An isoleucine, set in a helix just beyond a run of acidic residues, marks the centre of this site on a CRM domain-containing protein from unclassified Archaea. The binder is an antibody Fv. Every structure and binding outcome here is a prediction, with no affinity measurement behind it.

Target: MQISNITTVNIGKNGLTPEILKHLKKLLEQKKIIKIKFLKTAQFTDEELISLPGKIVKKIGRTIIIEKKQ

Starting design: VH: QVQLVQSGGGVVQPRRSLRLSCAASGFTKGTVLMHWVRQAPGKGLEWVAVISLVVDKPYYADSVKGRFTVSRDNSKNTLYLQMNSLRAEDTSVYYCARYGKKRPGGNNTRNPHLTWGQGTLVTVSS VL: QPVLTQPPSASGSPGQRVTISCSGSSSDFEYTSVNWYQQLPGTAPKLLIYSNRRKASGVPDRFSGSKSGTSASLAISGLQSEDEAVYYCAALFINEEINFVFGGGTKLTVL

The predicted pose of the binder on its target:
């Protein structure tokens, strides 16, 4: 199914570290659209989502979809 | 400790421009976001803008989009709000606020560290 | 744009418990986190509660936050005269745009 092909990155207990943000930026350049899922152990605030690379397309609970900006 | 000192407010006529400054001093490492929030006299808080210092991307409230621009000078640790085409309804105390994830001498914290400037009054009046 | 609704006022006597409600107009509110801010007269706001129930640094234990579905609540137990302030809830709504939304504020009077 086409929807199941969206690359997913799980975020664990360490949250959105600088290393993870750098990785997400590189992956987004490569994949153009990615899904980010915060596992139950992840600690983050909604404000931290503003620092995700690209454009935030959708947020459903602990799942965020971002896409590369034009 | 981080301190935010604001300047640039005042009385200005409609359709004119004004630039607000928000200078950060003290421990500024770990700053993730900077916000502008305003409050009209006798009214509640209204978000105006935010910029992520990690990805250098601003976002604006619909009420100011196209008229206000956030910028910064990292060499001076200073955030600016350029306000163009000012209207009477823009009259407010403007606050800048810092969202940080580090404290002095420490690693990243799970708790956000939120610091506000003292506020600066902008009055848009004929 | 989403709206957060708070009662315009609340009151209590010293030592009592008071709650302040916050409800969202958007179905997205069920999945957002709520912050609470205190604004003493003539001062900048101060963060009390973030992520629904986490206390900011230096906030006394008598302040607590909760969220259940479409409603969030700030509770103040052991009410003290210095708690007299305006309290705002706030939430970040992320869809294709970012909307930081404050409630209208609740003026708490300590009797």
């Amino acid at each position: 199914m086409q929807i199941s092909n969206i690359t997913t990155v799980n975020i664990g207990k360490n949250g959105l570290t600088p290393e993870i943000l750098k990785h997400l930026k590189k992956l987004l350049e490569q994949k153009k659209i990615i899904k980010i899922k915060f596992l139950k152990t992840a600690q983050f605030t909604d404000e931290e989502l503003i620092s995700l690379p690209g454009k935030i397309v959708k947020k459903i609970g602990r799942t965020i979809i971002i896409e590369k900006k034009q | 400790q981080v301190q935010l000192v604001q300047s640039g407010g005042g009385v200005v006529q409609p359709r004119r421009s004004l630039r607000l400054s928000c200078a950060a001093s003290g421990f500024t490492k770990g700053t993730v976001l900077m916000h502008w929030v305003r409050q009209a006299p006798g009214k509640g808080l209204e978000w105006v803008a935010v910029i992520s210092l990690v990805v250098d991307k601003p976002y604006y409230a619909d009420s100011v989009k196209g008229r206000f621009t956030v910028s910064r000078d990292n060499s001076k640790n200073t955030l600016y709000l350029q306000m163009n085409s000012l209207r009477a309804e823009d009259t407010s105390v403007y606050y800048c606020a810092r969202y940080g994830k580090k404290r002095p001498g420490g690693n990243n914290t799970r708790n956000p560290h939120l610091t506000w400037g003292q506020g600066t009054l902008v009055t848009v009046s004929s | 744009q989403p709206v957060l609704t708070q009662p315009p006022s609340a009151s209590g006597s010293p030592g009592q418990r008071v709650t302040i409600s916050c409800s969202g107009s958007s179905s997205d509110f069920e999945y957002t986190s709520v912050n609470w801010y205190q604004q003493l007269p003539g001062t900048a706001p101060k963060l009390l509660i973030y992520s629904n129930r986490r206390k900011a640094s230096g906030v006394p234990d008598r302040f607590s936050g909760s969220k259940s579905g479409t409603s969030a609540s700030l509770a103040i137990s052991g009410l003290q005269s210095e708690d007299e302030a305006v309290y705002y809830c706030a939430a970040l709504f992320i869809n294709e745009e970012i909307n930081f939304v404050f409630g209208g504020g609740t003026k708490l009077t300590v009797l």

Binder residues carry H: or L: for the heavy or light chain and are numbered sequentially along each, not by an antibody scheme. Target residues have no prefix.

At the start, the central Ile50 is surrounded by H:Leu33, H:Val50, H:Tyr59, L:Leu92 and L:Phe100. CDR-H2 covers Ser51, CDR-H3 meets Thr45, Glu47 and Glu48, and the light chain spans Asp46 and the strand bearing Ile56 and Lys59. Each step is compared with the working design, the best so far, and its changes are dropped unless stated otherwise.

The first step pairs H:p.Val55Tyr, at a CDR-H2 valine resting on Ser51, with L:p.Glu96Asp, at a CDR-L3 glutamate grazing Lys55 and Ile56. Predicted binding is about the same. The tyrosine reaches Leu21, Lys25 and Pro53 and hydrogen-bonds to the Leu21 backbone, while the aspartate only brushes Lys55. H:Tyr99 loses its bond to Glu48, perhaps offsetting the gain.

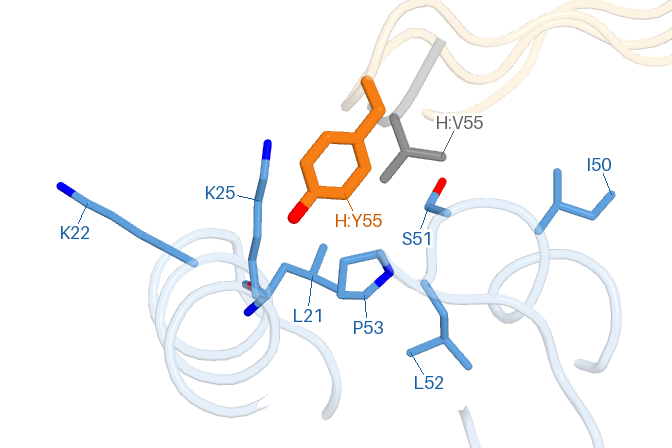
H:p.Val55Tyr near Leu21, Lys25, Ser51 and Pro53, with the old side chain gray, the new one orange and target residues blue. Dashes in these pictures mark polar contacts in a single prediction; the description keeps to bonds found in a majority of the models.

Next come H:p.Ser52Tyr, replacing a CDR-H2 serine hydrogen-bonded to Ser51, and L:p.Ile94Arg, replacing a CDR-L3 isoleucine against Leu49 and Ile56. The pair is predicted to impair binding severely. The complex cannot be modelled reliably, so the new contacts are unknown. A ring may crowd Ser51, or a charge may suit the hydrophobic patch poorly.

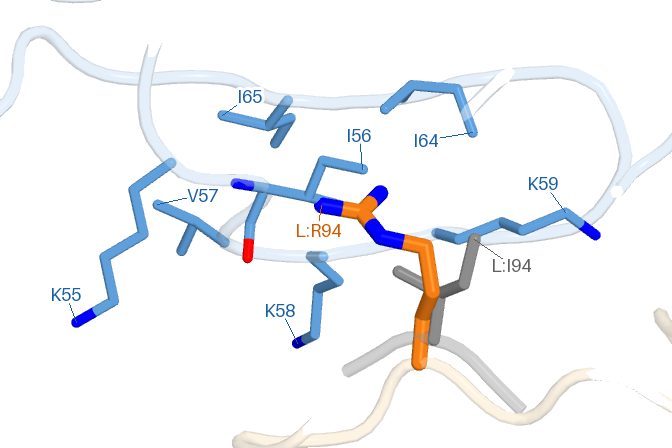
L:p.Ile94Arg overlaid on the working design's pose, near Lys55, Ile56 and Lys59.

L:p.Glu96Phe revisits the glutamate skirting Lys55 and Ile56, together with L:p.Phe100Trp, where the CDR-L3 ring lies against Glu47 and Ile50. Binding is predicted to hold level. L:Phe96 bonds to Ile56 backbone to backbone, which needs no aromatic ring, and the tryptophan keeps Glu47 but loses Ile50.

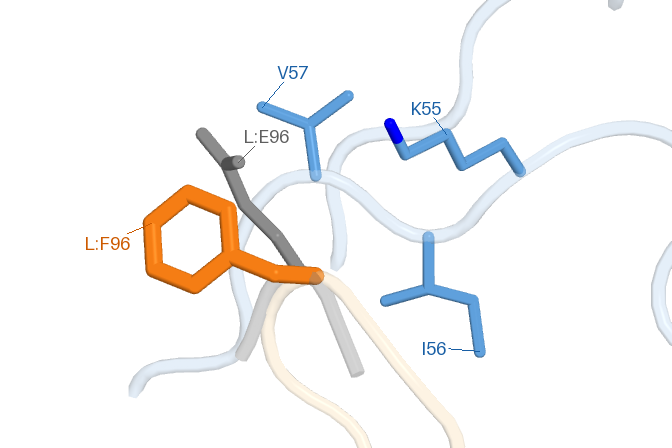
L:p.Glu96Phe beside Lys55, Ile56 and Val57.

L:p.Asn95Ala trims a CDR-L3 asparagine that only skims Ile56. The prediction hardly moves. Alanine skims the same residue, suggesting that the amide contributes little.

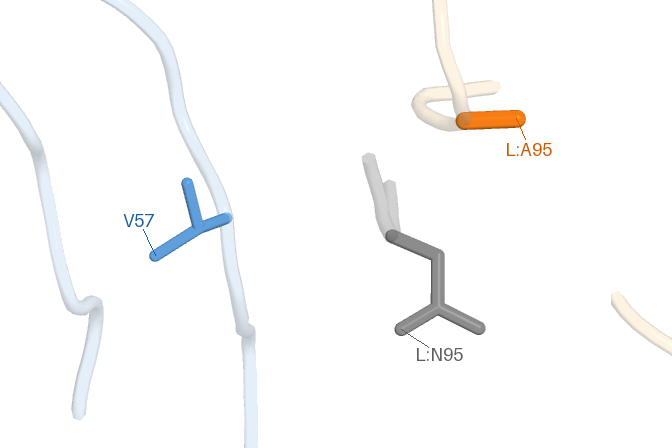
L:p.Asn95Ala near Val57.

L:p.Phe100Trp is then tried alone, again replacing the ring on Glu47 and Ile50. It is predicted to leave binding much as it is. The indole again touches Glu47 without Ile50, so the added bulk appears tolerated but unproductive.

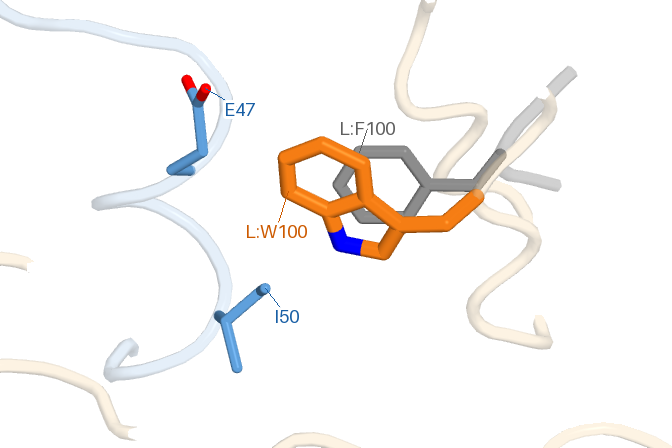
L:p.Phe100Trp with Glu47 and Ile50.

In CDR-H1, H:p.Val32Leu lengthens a valine at the fringe of Ser51. No real difference in binding is predicted. Leucine grazes Glu48 and Ser51, probably too lightly to bury useful surface.

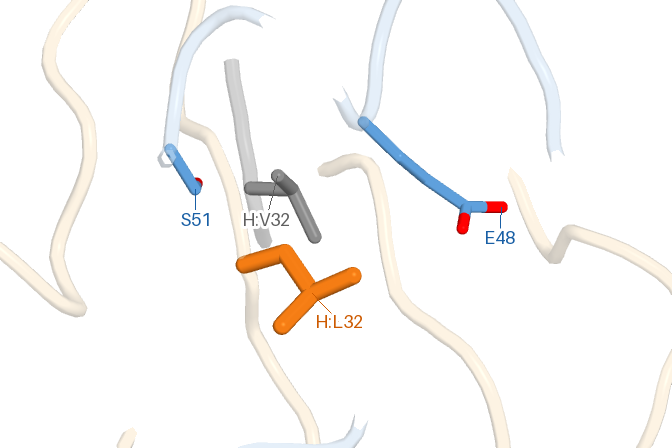
H:p.Val32Leu near Glu48 and Ser51.

H:p.Ser52Gln returns to the serine that hydrogen-bonds to Ser51. This change is predicted to impair binding. Glutamine touches Ser51 without the bond, and H:Val54 and H:Val55 lose contact with that residue. Glu47 exchanges its bond to L:Asn35 for one to H:His35. A longer side chain seems to unsettle a close fit, which would also be consistent with the tyrosine result.

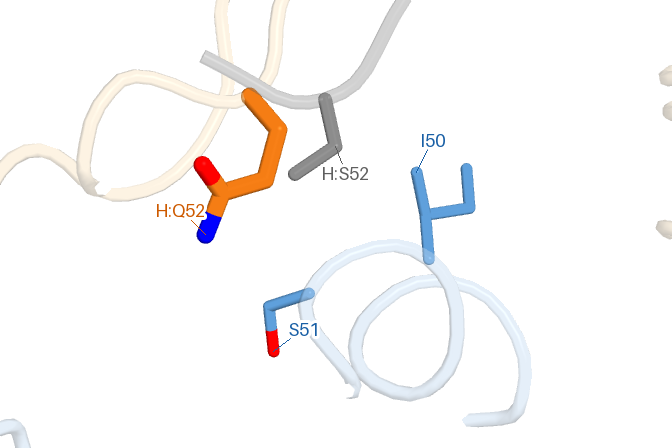
H:p.Ser52Gln beside Ile50 and Ser51.

L:p.Ile94Phe puts a ring in place of the isoleucine on Leu49 and Ile56. It is predicted to improve binding and joins the working design. Phenylalanine keeps both partners and extends to Asp46 and Lys59, likely filling the space between helix and strand more fully. Elsewhere, L:Tyr31 gains Ile60, and H:Val54 shifts from Ser51 toward Pro18.

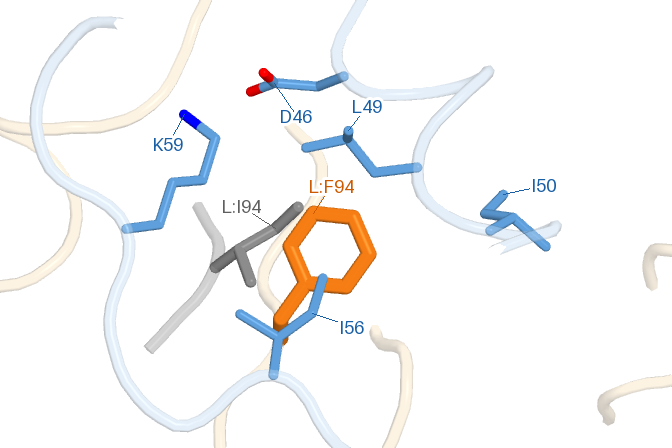
L:p.Ile94Phe among Asp46, Leu49, Ile50, Ile56 and Lys59.

The following step combines H:p.Val32Ile, at the edge of Ser51, with H:p.Val54Leu, at a CDR-H2 valine now against Pro18 and Leu21. Together they are predicted to improve binding, and both are carried forward. H:Ile32 remains marginal, while H:Leu54 rests on Leu21, joined by H:Val55. H:Lys101 gains a bond to the Gln43 backbone, and L:Phe94 reaches Ile50. Better seating across the interface may be the reason, though neither change can be credited alone.

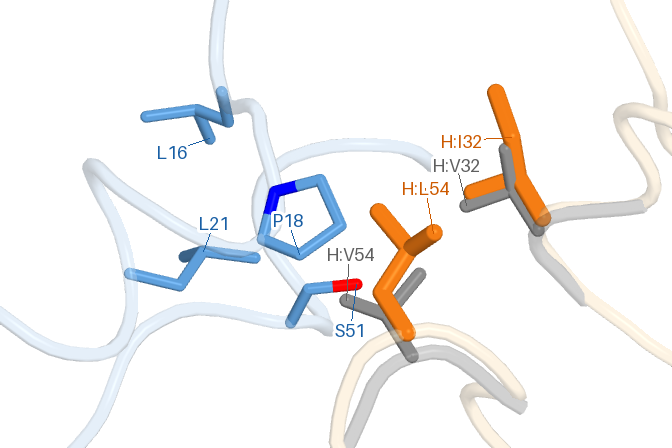
H:p.Val54Leu and H:p.Val32Ile with Leu16, Pro18, Leu21 and Ser51.

H:p.Arg110Phe replaces a CDR-H3 arginine lying along Gln43. Computed binding is essentially unchanged. The ring makes the same contact, so the charge appears dispensable.

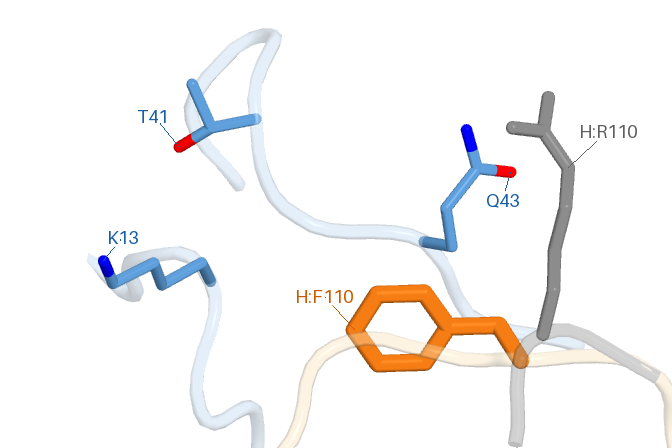
H:p.Arg110Phe near Lys13, Thr41 and Gln43.

In CDR-L1, L:p.Thr32Ser alters a residue faintly touching Asp46 and Lys59, and L:p.Ser33Asp alters one whose backbone bonds to Asp46. The pair is predicted to be neutral. L:Ser32 stays peripheral, and L:Asp33 keeps the backbone bond while pressing against Asp46. Added contact and charge repulsion may cancel.

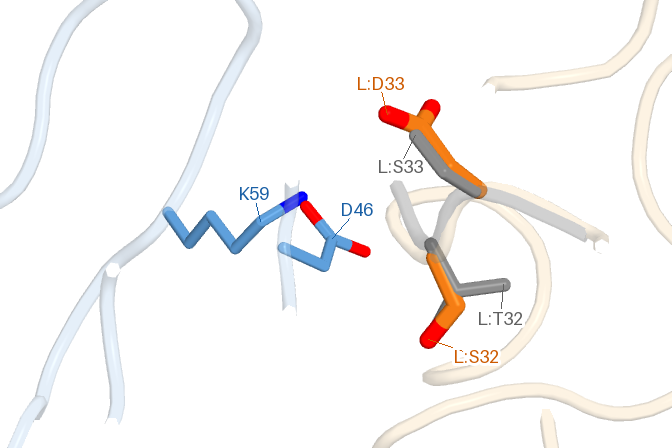
L:p.Ser33Asp and L:p.Thr32Ser near Asp46 and Lys59.

L:p.Ser33Asp, at that same backbone link to Asp46, is next combined with H:p.Lys101Arg, at the CDR-H3 lysine that forms a salt bridge with Glu48 and bonds to the Gln43 backbone. Predicted binding stays about level. Arginine keeps the bridge and bonds to Gln43, so either cation seems to serve. The aspartate sits as before.

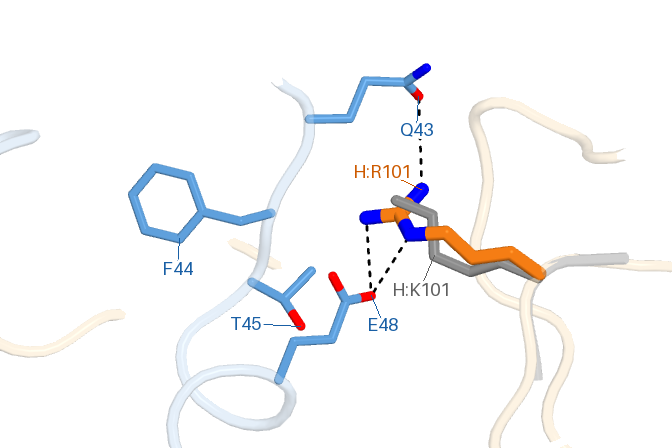
H:p.Lys101Arg with Gln43, Thr45 and Glu48.

Two CDR-H2 changes follow: H:p.Val55Arg at the valine on Leu21, and H:p.Tyr59Phe at the tyrosine on Ile50. They are predicted to impair binding. Arginine leaves Leu21 for Ser51, Leu52 and Pro53, bonding to the Leu52 backbone, while phenylalanine stays on Ile50. The cost could lie in the lost hydrophobic contact, the new charge or the missing hydroxyl.

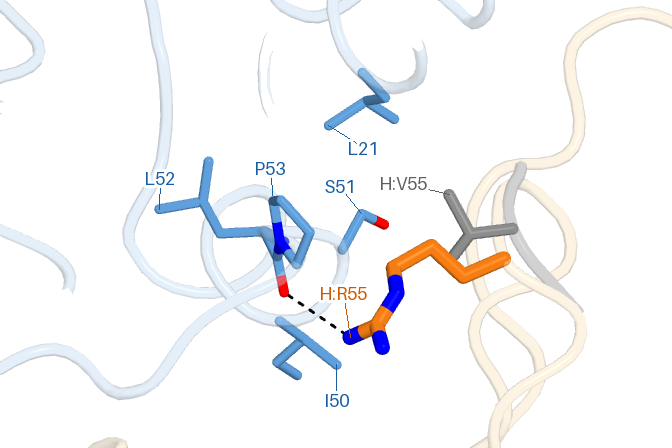
H:p.Val55Arg near Leu21, Ser51, Leu52 and Pro53.

H:p.Lys101Arg, at the lysine engaging Glu48 and Gln43, now accompanies L:p.Tyr31Asn, at a CDR-L1 tyrosine that leans on Ile60 and bonds through its backbone to Lys59. Little change in binding is predicted. The salt bridge and the bond to Lys59 survive, while the Gln43 bond and Ile60 contact go, suggesting that these last are secondary.

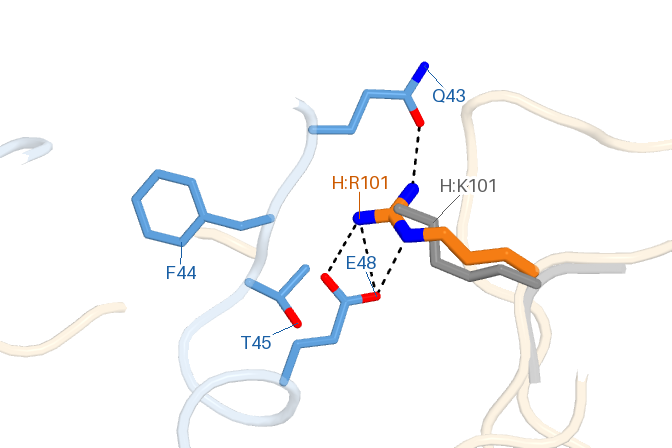
H:p.Lys101Arg beside Gln43, Phe44 and Glu48.

H:p.Tyr99Pro replaces the CDR-H3 tyrosine that hydrogen-bonds to Thr45 and Glu48 and lies against Glu47. With it comes L:p.Glu96Ala, at a glutamate that now forms a salt bridge with Lys55. The combination is predicted to impair binding sharply. Neither new residue holds a steady contact, and H:Lys101 loses its links to Glu48 and Gln43. Since position 96 tolerated earlier changes, proline is the likelier cause, removing the hydroxyl and perhaps reshaping the loop, but it is not tested alone.

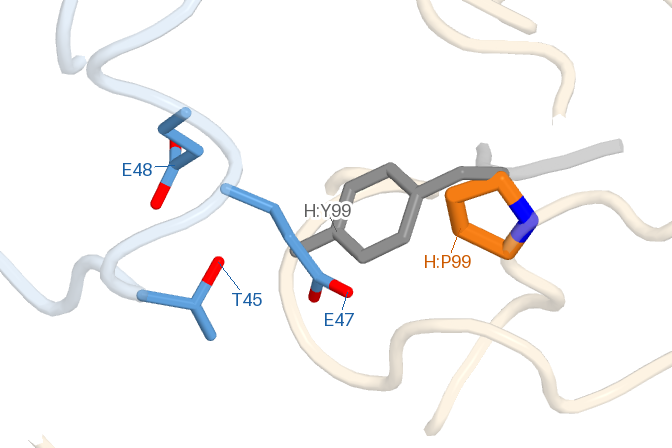
H:p.Tyr99Pro with Thr45, Glu47 and Glu48.

H:p.Tyr59Phe, at the ring on Ile50, is paired with L:p.Phe94Val, at the ring spanning Asp46, Leu49, Ile50, Ile56 and Lys59. The pair is predicted to impair binding. H:Phe59 keeps Ile50, but valine reaches only Ile56. Lost packing fits the other results at position 94, although H:p.Tyr59Phe appears only in weaker variants and may share the cost.

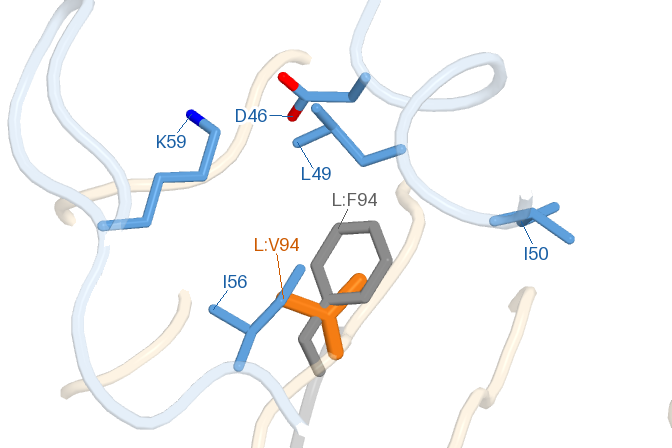
L:p.Phe94Val among Asp46, Leu49, Ile50, Ile56 and Lys59.

H:p.Thr109Arg changes a CDR-H3 threonine with no lasting target contact. Binding is predicted to be unaffected. Arginine finds no partner either, presumably being too far away.

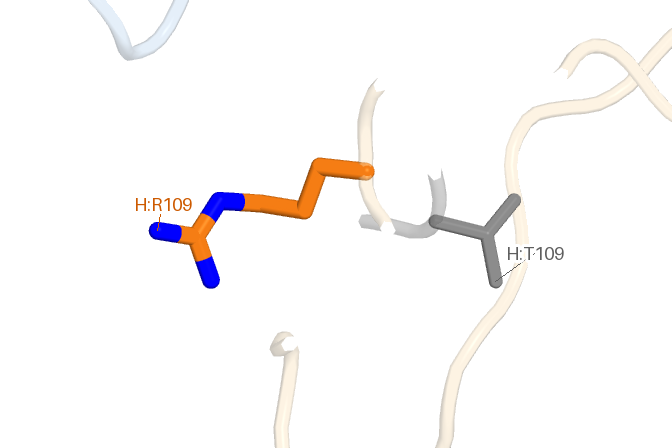
H:p.Thr109Arg, with no target residue near enough to draw.

L:p.Ser33Asp, at the backbone bond to Asp46, is joined by L:p.Tyr50Ile, at a framework tyrosine resting on Thr45. Predicted binding is about the same. Aspartate again keeps the bond despite the like charge, and isoleucine only brushes Thr45, so the ring seems inessential.

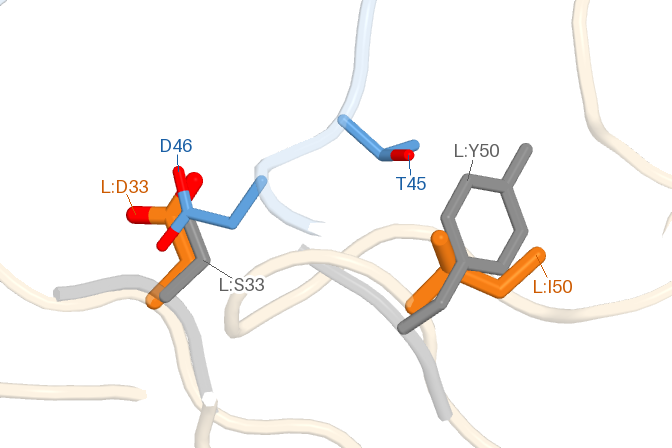
L:p.Ser33Asp and L:p.Tyr50Ile near Thr45 and Asp46.

The best design overall carries L:p.Ile94Phe, H:p.Val32Ile and H:p.Val54Leu. It is predicted to improve binding greatly over the start, and its interface is modelled with confidence.

Final design: VH: QVQLVQSGGGVVQPRRSLRLSCAASGFTKGTILMHWVRQAPGKGLEWVAVISLLVDKPYYADSVKGRFTVSRDNSKNTLYLQMNSLRAEDTSVYYCARYGKKRPGGNNTRNPHLTWGQGTLVTVSS VL: QPVLTQPPSASGSPGQRVTISCSGSSSDFEYTSVNWYQQLPGTAPKLLIYSNRRKASGVPDRFSGSKSGTSASLAISGLQSEDEAVYYCAALFFNEEINFVFGGGTKLTVL

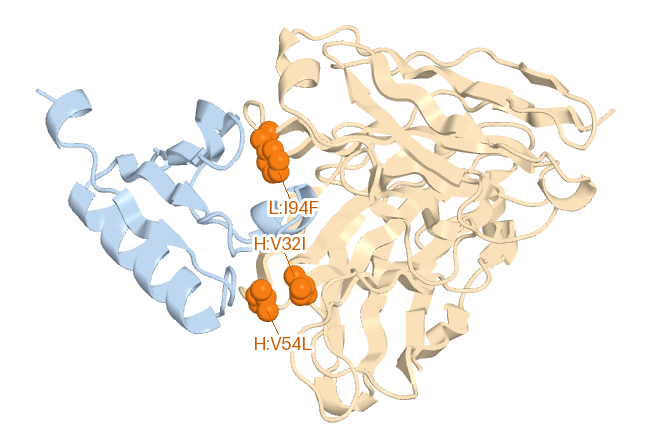
The whole final complex, with the target pale blue, the binder pale orange and side chains that differ from the start as orange spheres.

Against this target, the predictions favor hydrophobic cover around Ile50, supplied here by H:Leu33, H:Val50, H:Tyr59, L:Leu92 and L:Ile98. The clearest single gain is an aromatic ring at L:94, between the helix and Ile56. Aliphatic residues at H:54 and H:55 suit Leu21, though the evidence comes from paired changes. Polar partners complete the site: a small serine at H:52 for Ser51, tyrosine at H:99 for Thr45 and Glu48, and lysine or arginine at H:101 for Glu48.

The predictions argue against enlarging H:52. Proline at H:99, arginine or valine at L:94, arginine at H:55 and phenylalanine at H:59 all warrant caution, though each is seen only alongside another change. The substitutions tried at L:95, L:96, H:109 and H:110 bring no predicted gain, and extra contacts there or elsewhere are no guarantee of one.